# Designing a minibinder against a DUF3109 protein

The target is a DUF3109 domain-containing protein from Flavobacteriales.

Target sequence: MIIIDNTLISDDILNKKFRCNTSICKGACCVKGEEGAPLEKNEEALLKKNFKKLKKYIPKEGFEIISNQGVSTTDNEGILHTPLINERECAYVNIDEKGVVTCGIENAYNNKAIDFQKPISCHLYPVRISELKNYTALNFHNWGVCESACSEGDKNNIHVIDFLKDALIRKFGKKWFRELLKNKKIVR

Starting binder, 66 residues: QRRVDDRAFRQLIELADGKDESLLDEFRRARERALEDFRRAGREAEFLKLIEEVMEKGGFDAALLQ

The two are predicted to dock like this:
Amino acid sequence: MIIIDNTLISDDILNKKFRCNTSICKGACCVKGEEGAPLEKNEEALLKKNFKKLKKYIPKEGFEIISNQGVSTTDNEGILHTPLINERECAYVNIDEKGVVTCGIENAYNNKAIDFQKPISCHLYPVRISELKNYTALNFHNWGVCESACSEGDKNNIHVIDFLKDALIRKFGKKWFRELLKNKKIVR
Amino acid sequence: QRRVDDRAFRQLIELADGKDESLLDEFRRARERALEDFRRAGREAEFLKLIEEVMEKGGFDAALLQ
């Protein structure tokens, strides 16, 4: 473990390799989670602003759930999450013409319909954040659903820090990311 | 040097996030291991600050852990 500013960075983040490959996992992380994706308050505002533009990027069932319940839910700790369909999959998921589960928010972003890419929690995955009072703990989530992504990272020698560069810069900034890179471990 | 073997500390974070009171004995054992890991790195003082915040996150009263 290392500390950069107020962040507690797991050794697994410093040494693990990871590359997402939806051709193999078919977006399973979007449907096999137990809760909706955590949202920041500014992300809730962006989803409210852009909700109508999401209509053609998410299935009717998901769109109606969001229309009736709102763009987010709040848990017992006051943390915002994306809503779920029947307490299972995220209401923002879509299935493309190849049967791959995709994020409807990211699909709308990629089609330039909105300027919000995806929840930062989804962008950072497999890095997960636990907020303490004065610290932010960054952990690597070892999830069997994403085993193929770990294998793909190993095969292509893609470090998880490099795979997540844009997400880590988005959340913590360029100066923080440069400091993180100084601590990246070389694993044989 | 400043590197801490963080396996036990990661377990503390996971247990605190889960807030499962049936796992209090696992939390106590992980806390003892994490203390030793920080102590070996010469960073015990940092552990004492961090463990208070981890226990608060988990909703664990120090009296409940004794």

However plausible they look, all structures and binding effects here are computed, not measured.

## The target's 132–135 loop and N-terminus

The first variant mutates the binder's isoleucine 13 to valine, glutamate 36 to arginine and glutamate 53 to alanine. Ile13 packs on target Leu132, Glu36 has no lasting contact, and Glu53 lies along target residues 132–135, hydrogen bonding to Asn134 and the loop backbone. This variant may well bind far less tightly than its parent, the starting design. Val13 and Ala53 only graze the target, and Arg36 stays clear. Shortening two contact residues is the likely cost.

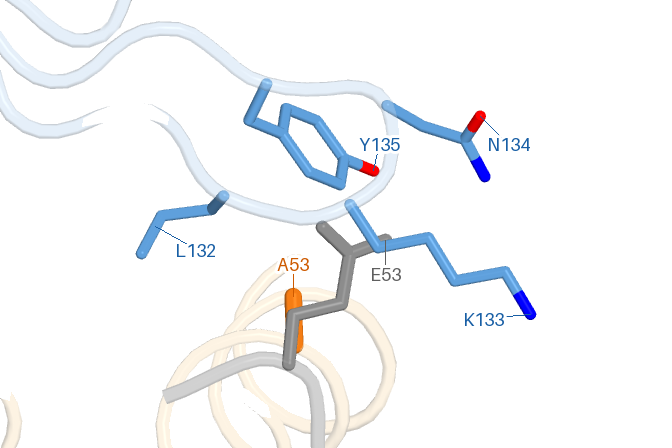
Glutamate 53 to alanine beside target residues 132–135, with the old side chain gray, the new one orange and target residues blue. These views use one predicted model apiece and draw its polar contacts as dashes; the text follows the consensus of the predictions, so the two can differ.

Next come arginine 2 to isoleucine and glutamate 56 to tyrosine. Arg2 has no steady partner, and Glu56 brushes target Lys133. Incorporating the pair is predicted to reduce affinity. Ile2 packs on target Ile3 and Tyr56 on Lys133, but binder Lys57 loses its hydrogen bond to the backbone of target Glu131. The added packing may not repay that loss.

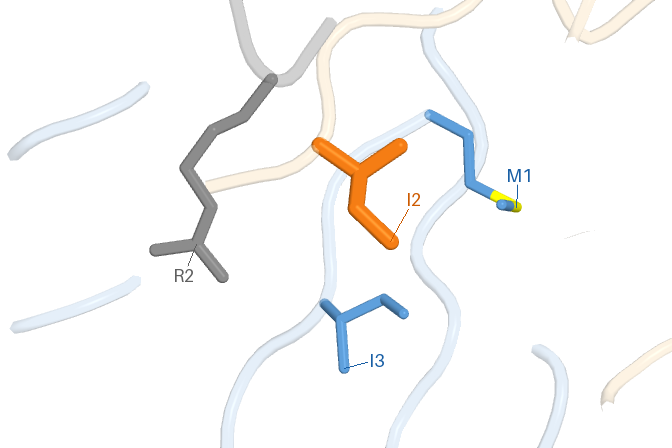
Arginine 2 to isoleucine near target Met1 and Ile3.

Another variant combines aspartate 17 to glutamate, glutamate 53 to lysine and lysine 57 to arginine. Besides Glu53's hold on the loop, this involves Asp17's hydrogen bond to target Ser130 and Lys57's contacts with target Glu131 and Leu132. Predicted direction for binding: sharply downward. No reliable pose emerges, so the cause is uncertain, though a lysine beside target Lys133 could be repelled.

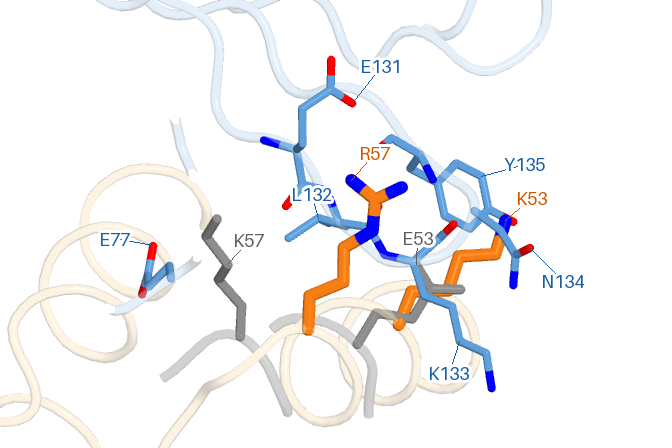
Glutamate 53 to lysine and lysine 57 to arginine, laid onto the parent's pose near target Glu77 and residues 131–135.

## The target strands facing helices 1 and 3

Now take arginine 10 to phenylalanine, arginine 43 to tyrosine and leucine 50 to isoleucine. Arg10 forms a salt bridge with target Asp12, Arg43 skims target Met1 and Ile3, and Leu50 packs on target Leu8 and Tyr135. In the model, this binder should bind more avidly than the parent, and it becomes the new parent.

Phe10 spreads across target Met1, Ile9, Ser10, Leu138 and Asn139. Ile50 keeps leucine's partners, while Tyr43 makes no steady contact. Elsewhere in the binder, Val4 gains packing on target Met1, Asp6 bonds to that residue's backbone, and Glu14 bonds to target Asn139. Burying a ring plausibly outweighs losing a salt bridge, but the three mutations arrive together and share the credit.

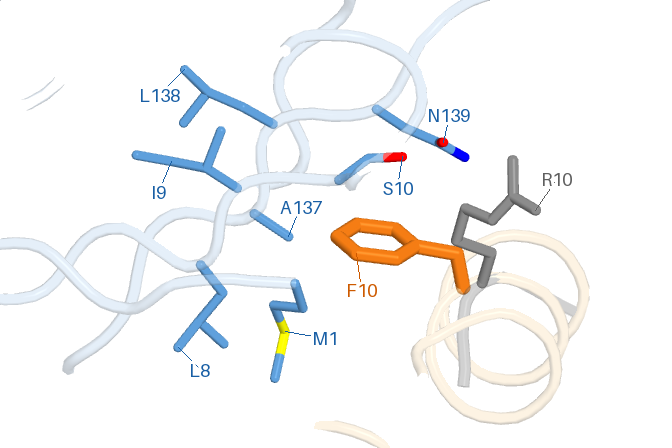
Arginine 10 to phenylalanine among target Met1, Ile9, Ser10, Leu138 and Asn139.

On this parent, consider phenylalanine 9 to tyrosine, isoleucine 13 to glutamate and lysine 57 to glutamate. Phe9 rests on target Met1 and Leu8, Ile13 on target Ala137, and Lys57 meets target Glu131 and Leu132. The prediction is that these probably leave the binder holding on far less tightly. The model cannot place it with confidence. Polar groups on two greasy contacts are suspects, as is a new acid near Glu131.

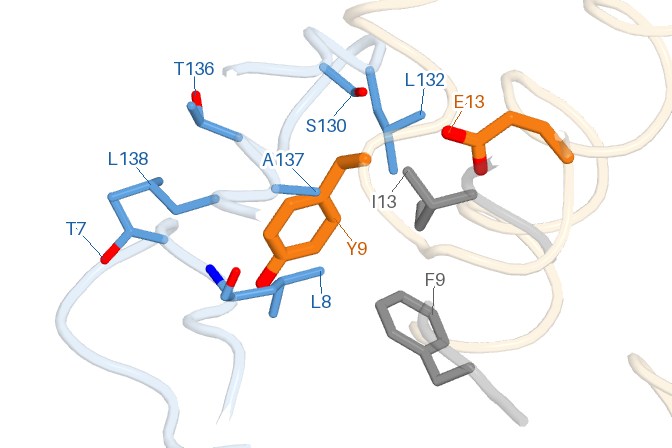
Phenylalanine 9 to tyrosine and isoleucine 13 to glutamate, overlaid on the parent's pose by target Leu8, Leu132 and Ala137.

## Around target Met1, Asn139 and the loop

The next variant has valine 4 to alanine, phenylalanine 38 to isoleucine and glutamate 53 to aspartate. Val4 and Phe38 both pack on target Met1, Val4 adding a backbone hydrogen bond, while Glu53 holds the loop. According to the structural model, the combination greatly decreases binding. Ala4 and Ile38 lose steady contact, and Asp53 keeps only packing on Lys133 and a bond to Asn134. Binder Phe47 moves onto target Met1 and Ile3, apparently too little to make up for three smaller side chains.

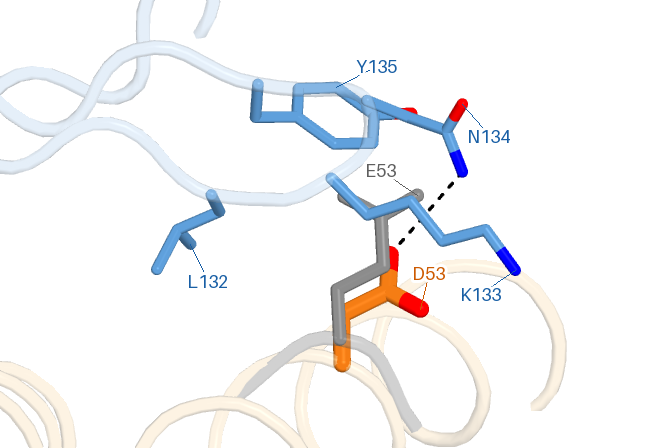
Glutamate 53 to aspartate beside target Leu132, Lys133, Asn134 and Tyr135.

Then there are arginine 3 to glutamine, phenylalanine 10 to isoleucine and aspartate 17 to alanine. In the parent, Arg3 touches target Ile2, Asn183 and Lys185, Phe10 covers its broad patch, and Asp17 bonds to target Ser130. This variant may well bind much less tightly, going by the prediction. Gln3 keeps Ile2 and bonds to target Asp11, but Ile10 only grazes Asn139 and Ala17 has no partner. Binder Ile13, Glu14 and Lys19 also shed contacts, suggesting that helix 1 loosens as a whole.

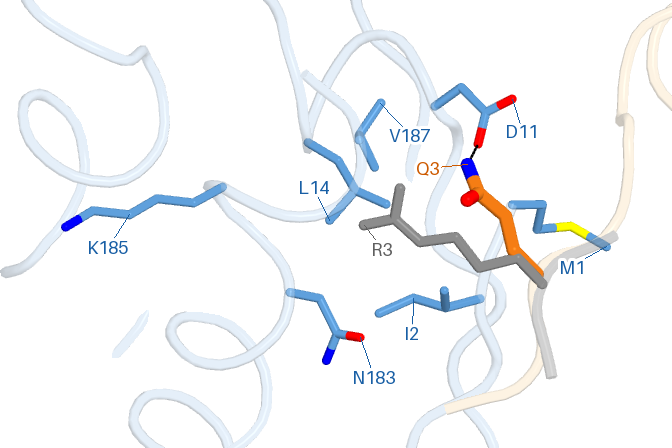
Arginine 3 to glutamine near target Ile2, Asp11, Asn183 and Lys185.

Phenylalanine 10 to isoleucine is also tried with phenylalanine 38 to tyrosine, changing two rings that touch target Met1. Incorporating both is expected to cut affinity sharply. Tyr38 still packs on Met1, whereas Ile10 merely brushes target Ser10 and Asn139, and binder Glu14 again loses its bond. Position 10 seems to need a ring's reach as well as hydrophobicity, though the tyrosine may contribute to the drop.

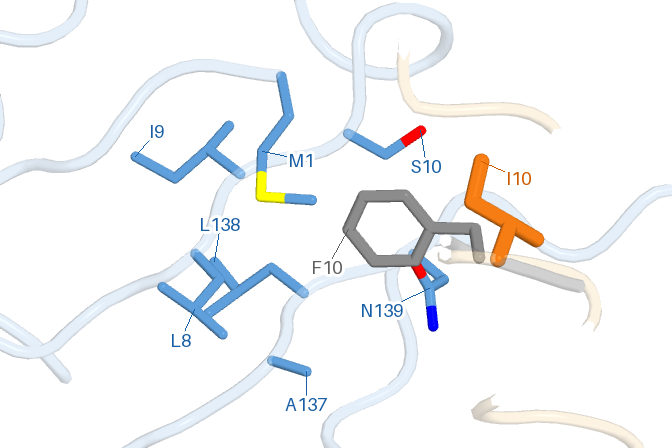
Phenylalanine 10 to isoleucine among target Met1, Ile9, Ser10, Leu138 and Asn139.

Another pairing is phenylalanine 38 to tyrosine, at target Met1, with glutamate 53 to aspartate, at the loop. The computed effect on binding points downward. Tyr38 keeps Met1 and Asp53 still bonds to Asn134, but the packing on Tyr135 and the bond to Lys133's backbone are gone. Binder Arg3 also lets go of target Ile2 and Asn183. Aspartate has the same charge as glutamate but is probably too short to span the loop.

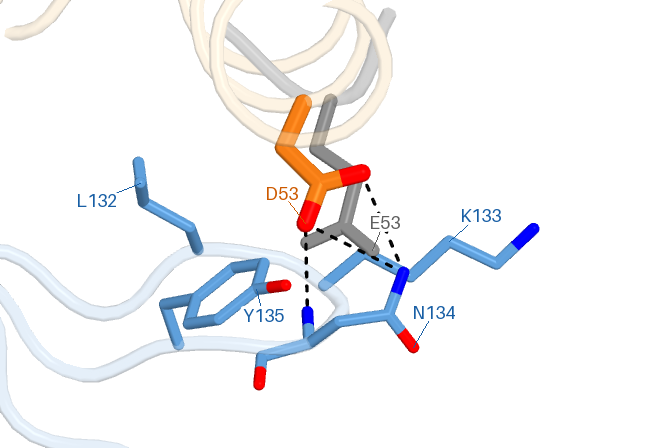
Glutamate 53 to aspartate against target residues 132–135.

## The binder's N-terminal loop and its helices

Arginine 3 to glutamate comes with glutamate 53 to serine. Arg3 sits close to the like-charged target Lys185, and Glu53 makes its usual loop bonds. This binder is predicted to bind less avidly than the parent. Glu3 forms a salt bridge with Lys185 but now lies near the acidic target Asp11, and Ser53 hardly reaches the loop. One repulsion seems to replace another while the loop's hydrogen bonds are lost.

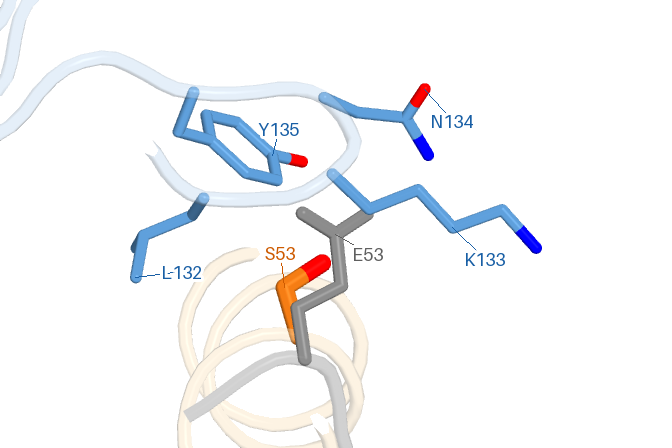
Glutamate 53 to serine facing target Leu132, Lys133, Asn134 and Tyr135.

Next are aspartate 6 to valine and phenylalanine 9 to serine. Asp6 bonds to the backbone of target Met1 and Asp11, despite sharing Asp11's charge, and Phe9 packs on target Met1 and Leu8. By the model, these probably leave binding far weaker. No dependable pose is found. Valine's side chain cannot hydrogen bond and serine cannot fill a ring's space, so either could be responsible.

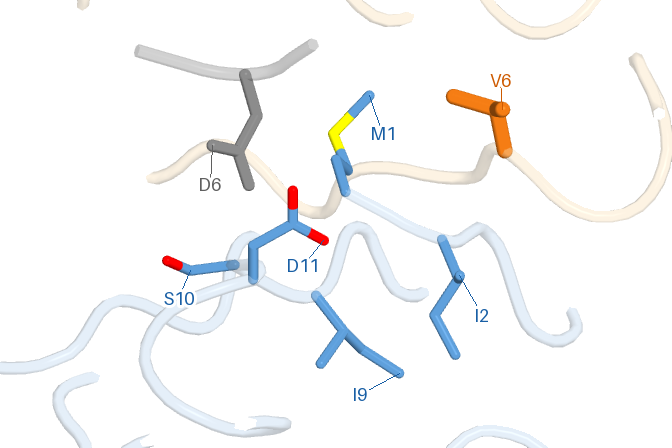
Aspartate 6 to valine, laid onto the parent's pose beside target Met1, Ser10 and Asp11.

A further variant carries valine 4 to proline, glycine 18 to glutamine and glutamate 53 to alanine. Val4 pairs its backbone with target Met1, Gly18 has no steady contact, and Glu53 grips the loop. According to the model, binding decreases greatly. Pro4 only skims Met1 and Asp11, Gln18 finds no partner, and Ala53 retains just Lys133. Proline lacks a backbone NH, which may explain the broken pairing, so both ends of the interface appear to suffer.

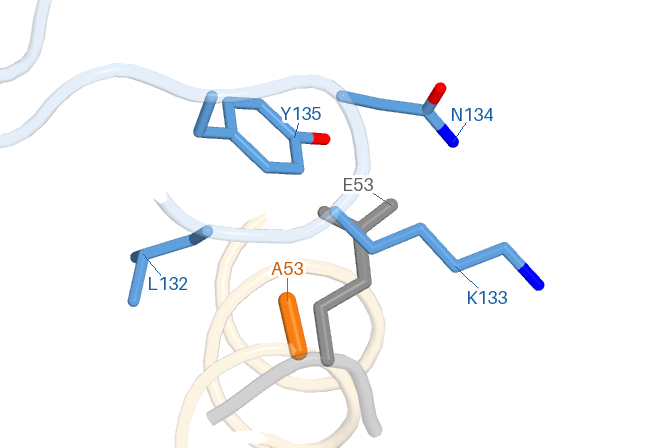
Glutamate 53 to alanine alongside target residues 132–135.

Now consider leucine 15 to isoleucine and lysine 49 to isoleucine. Leu15 has no lasting target contact, and Lys49 grazes target Tyr135. The prediction is that this variant may well bind more tightly than the parent, which it replaces. Ile15 remains off the interface and Ile49 still only grazes Tyr135. Binder Ile13 regains packing on target Leu132, and Glu53 swaps packing on Tyr135 for a bond to its backbone. The mutated residues' own contacts don't explain the gain; a subtle resettling of the helices might.

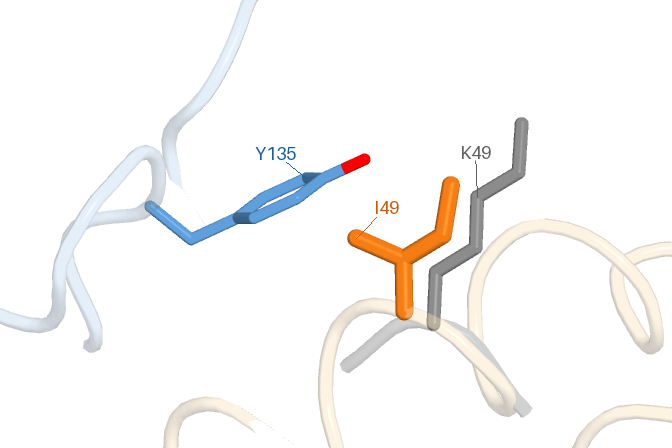
Lysine 49 to isoleucine next to target Tyr135.

That parent then receives aspartate 6 to leucine, isoleucine 13 to methionine and glutamate 46 to alanine. Asp6 bonds to the target backbone, Ile13 packs on target Leu132 and Ala137, and Glu46 brushes target Tyr135. Incorporating these is predicted to reduce affinity severely. The binder's placement becomes uncertain, as with valine at position 6. That suggests Asp6's hydrogen bonds matter, although neither variant isolates them.

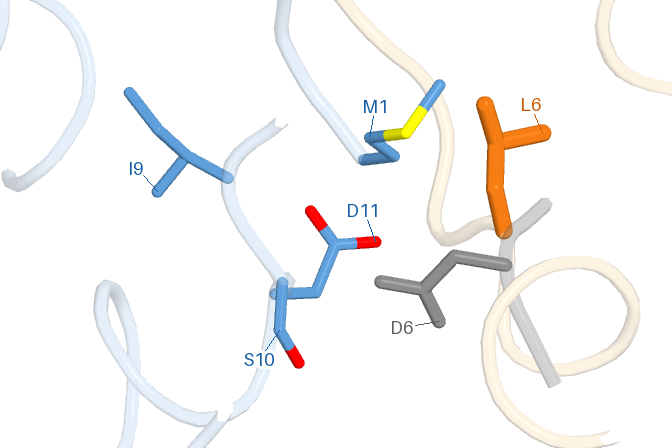
Aspartate 6 to leucine, overlaid on the parent's pose near target Met1, Ile9, Ser10 and Asp11.

Phenylalanine 10 to serine is paired with isoleucine 50 to methionine. Phe10 covers the patch from target Met1 to Asn139, and Ile50 rests on target Leu8 and Tyr135. Predicted direction for binding: steeply downward. Met50 keeps both partners, but Ser10 of the binder only grazes Asn139, and Asp6, Glu14 and Glu53 each lose a hydrogen bond. As with isoleucine, removing the ring seems to unsettle other contacts too.

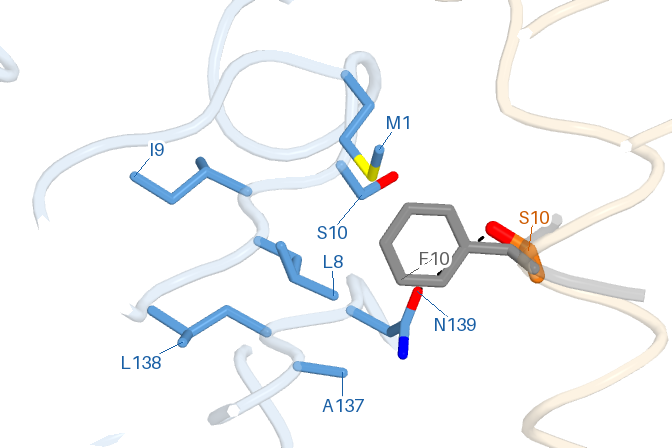
Phenylalanine 10 to serine among target Met1, Ile9, Ser10, Leu138 and Asn139.

## What this target wants

The best design carries Phe10, Ile15, Tyr43, Ile49 and Ile50. It is predicted to bind far better than the start, with a confidently modelled interface in which Tyr43 now packs on target Ile3.

Final sequence: QRRVDDRAFFQLIEIADGKDESLLDEFRRARERALEDFRRAGYEAEFLIIIEEVMEKGGFDAALLQ

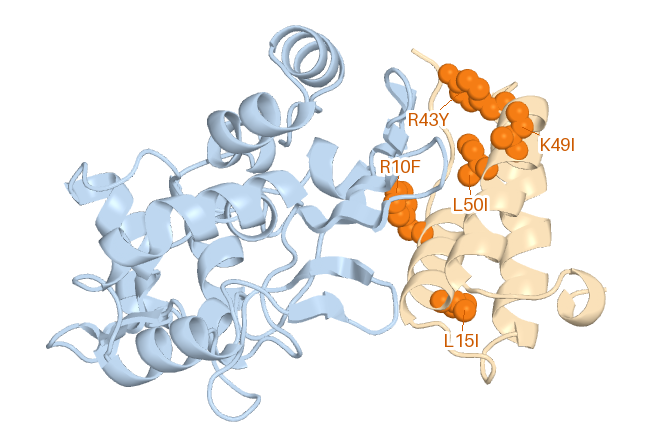
The whole final complex, with the target pale blue, the binder pale orange and side chains that differ from the start as orange spheres.

The predictions favor a hydrophobic center. That means phenylalanine at binder position 10, Val4, Phe9 and Phe38 around target Met1, Ile13 and Val54 on target Leu132, and an aliphatic residue at 50 against target Leu8 and Tyr135.

Around it they favor polar side chains that can reach their partners: Glu53 along the 132–135 loop, Asp6 and Lys57 at the target backbone, Glu14 at target Asn139 and Asp17 at target Ser130.

They argue against smaller residues at 10, shortening or charge reversal at 53, hydrophobic residues at 6, alanine or proline at 4, and polar replacements at 9 or 13. Every variant changes several residues at once, so each preference is an inference from the overall pattern.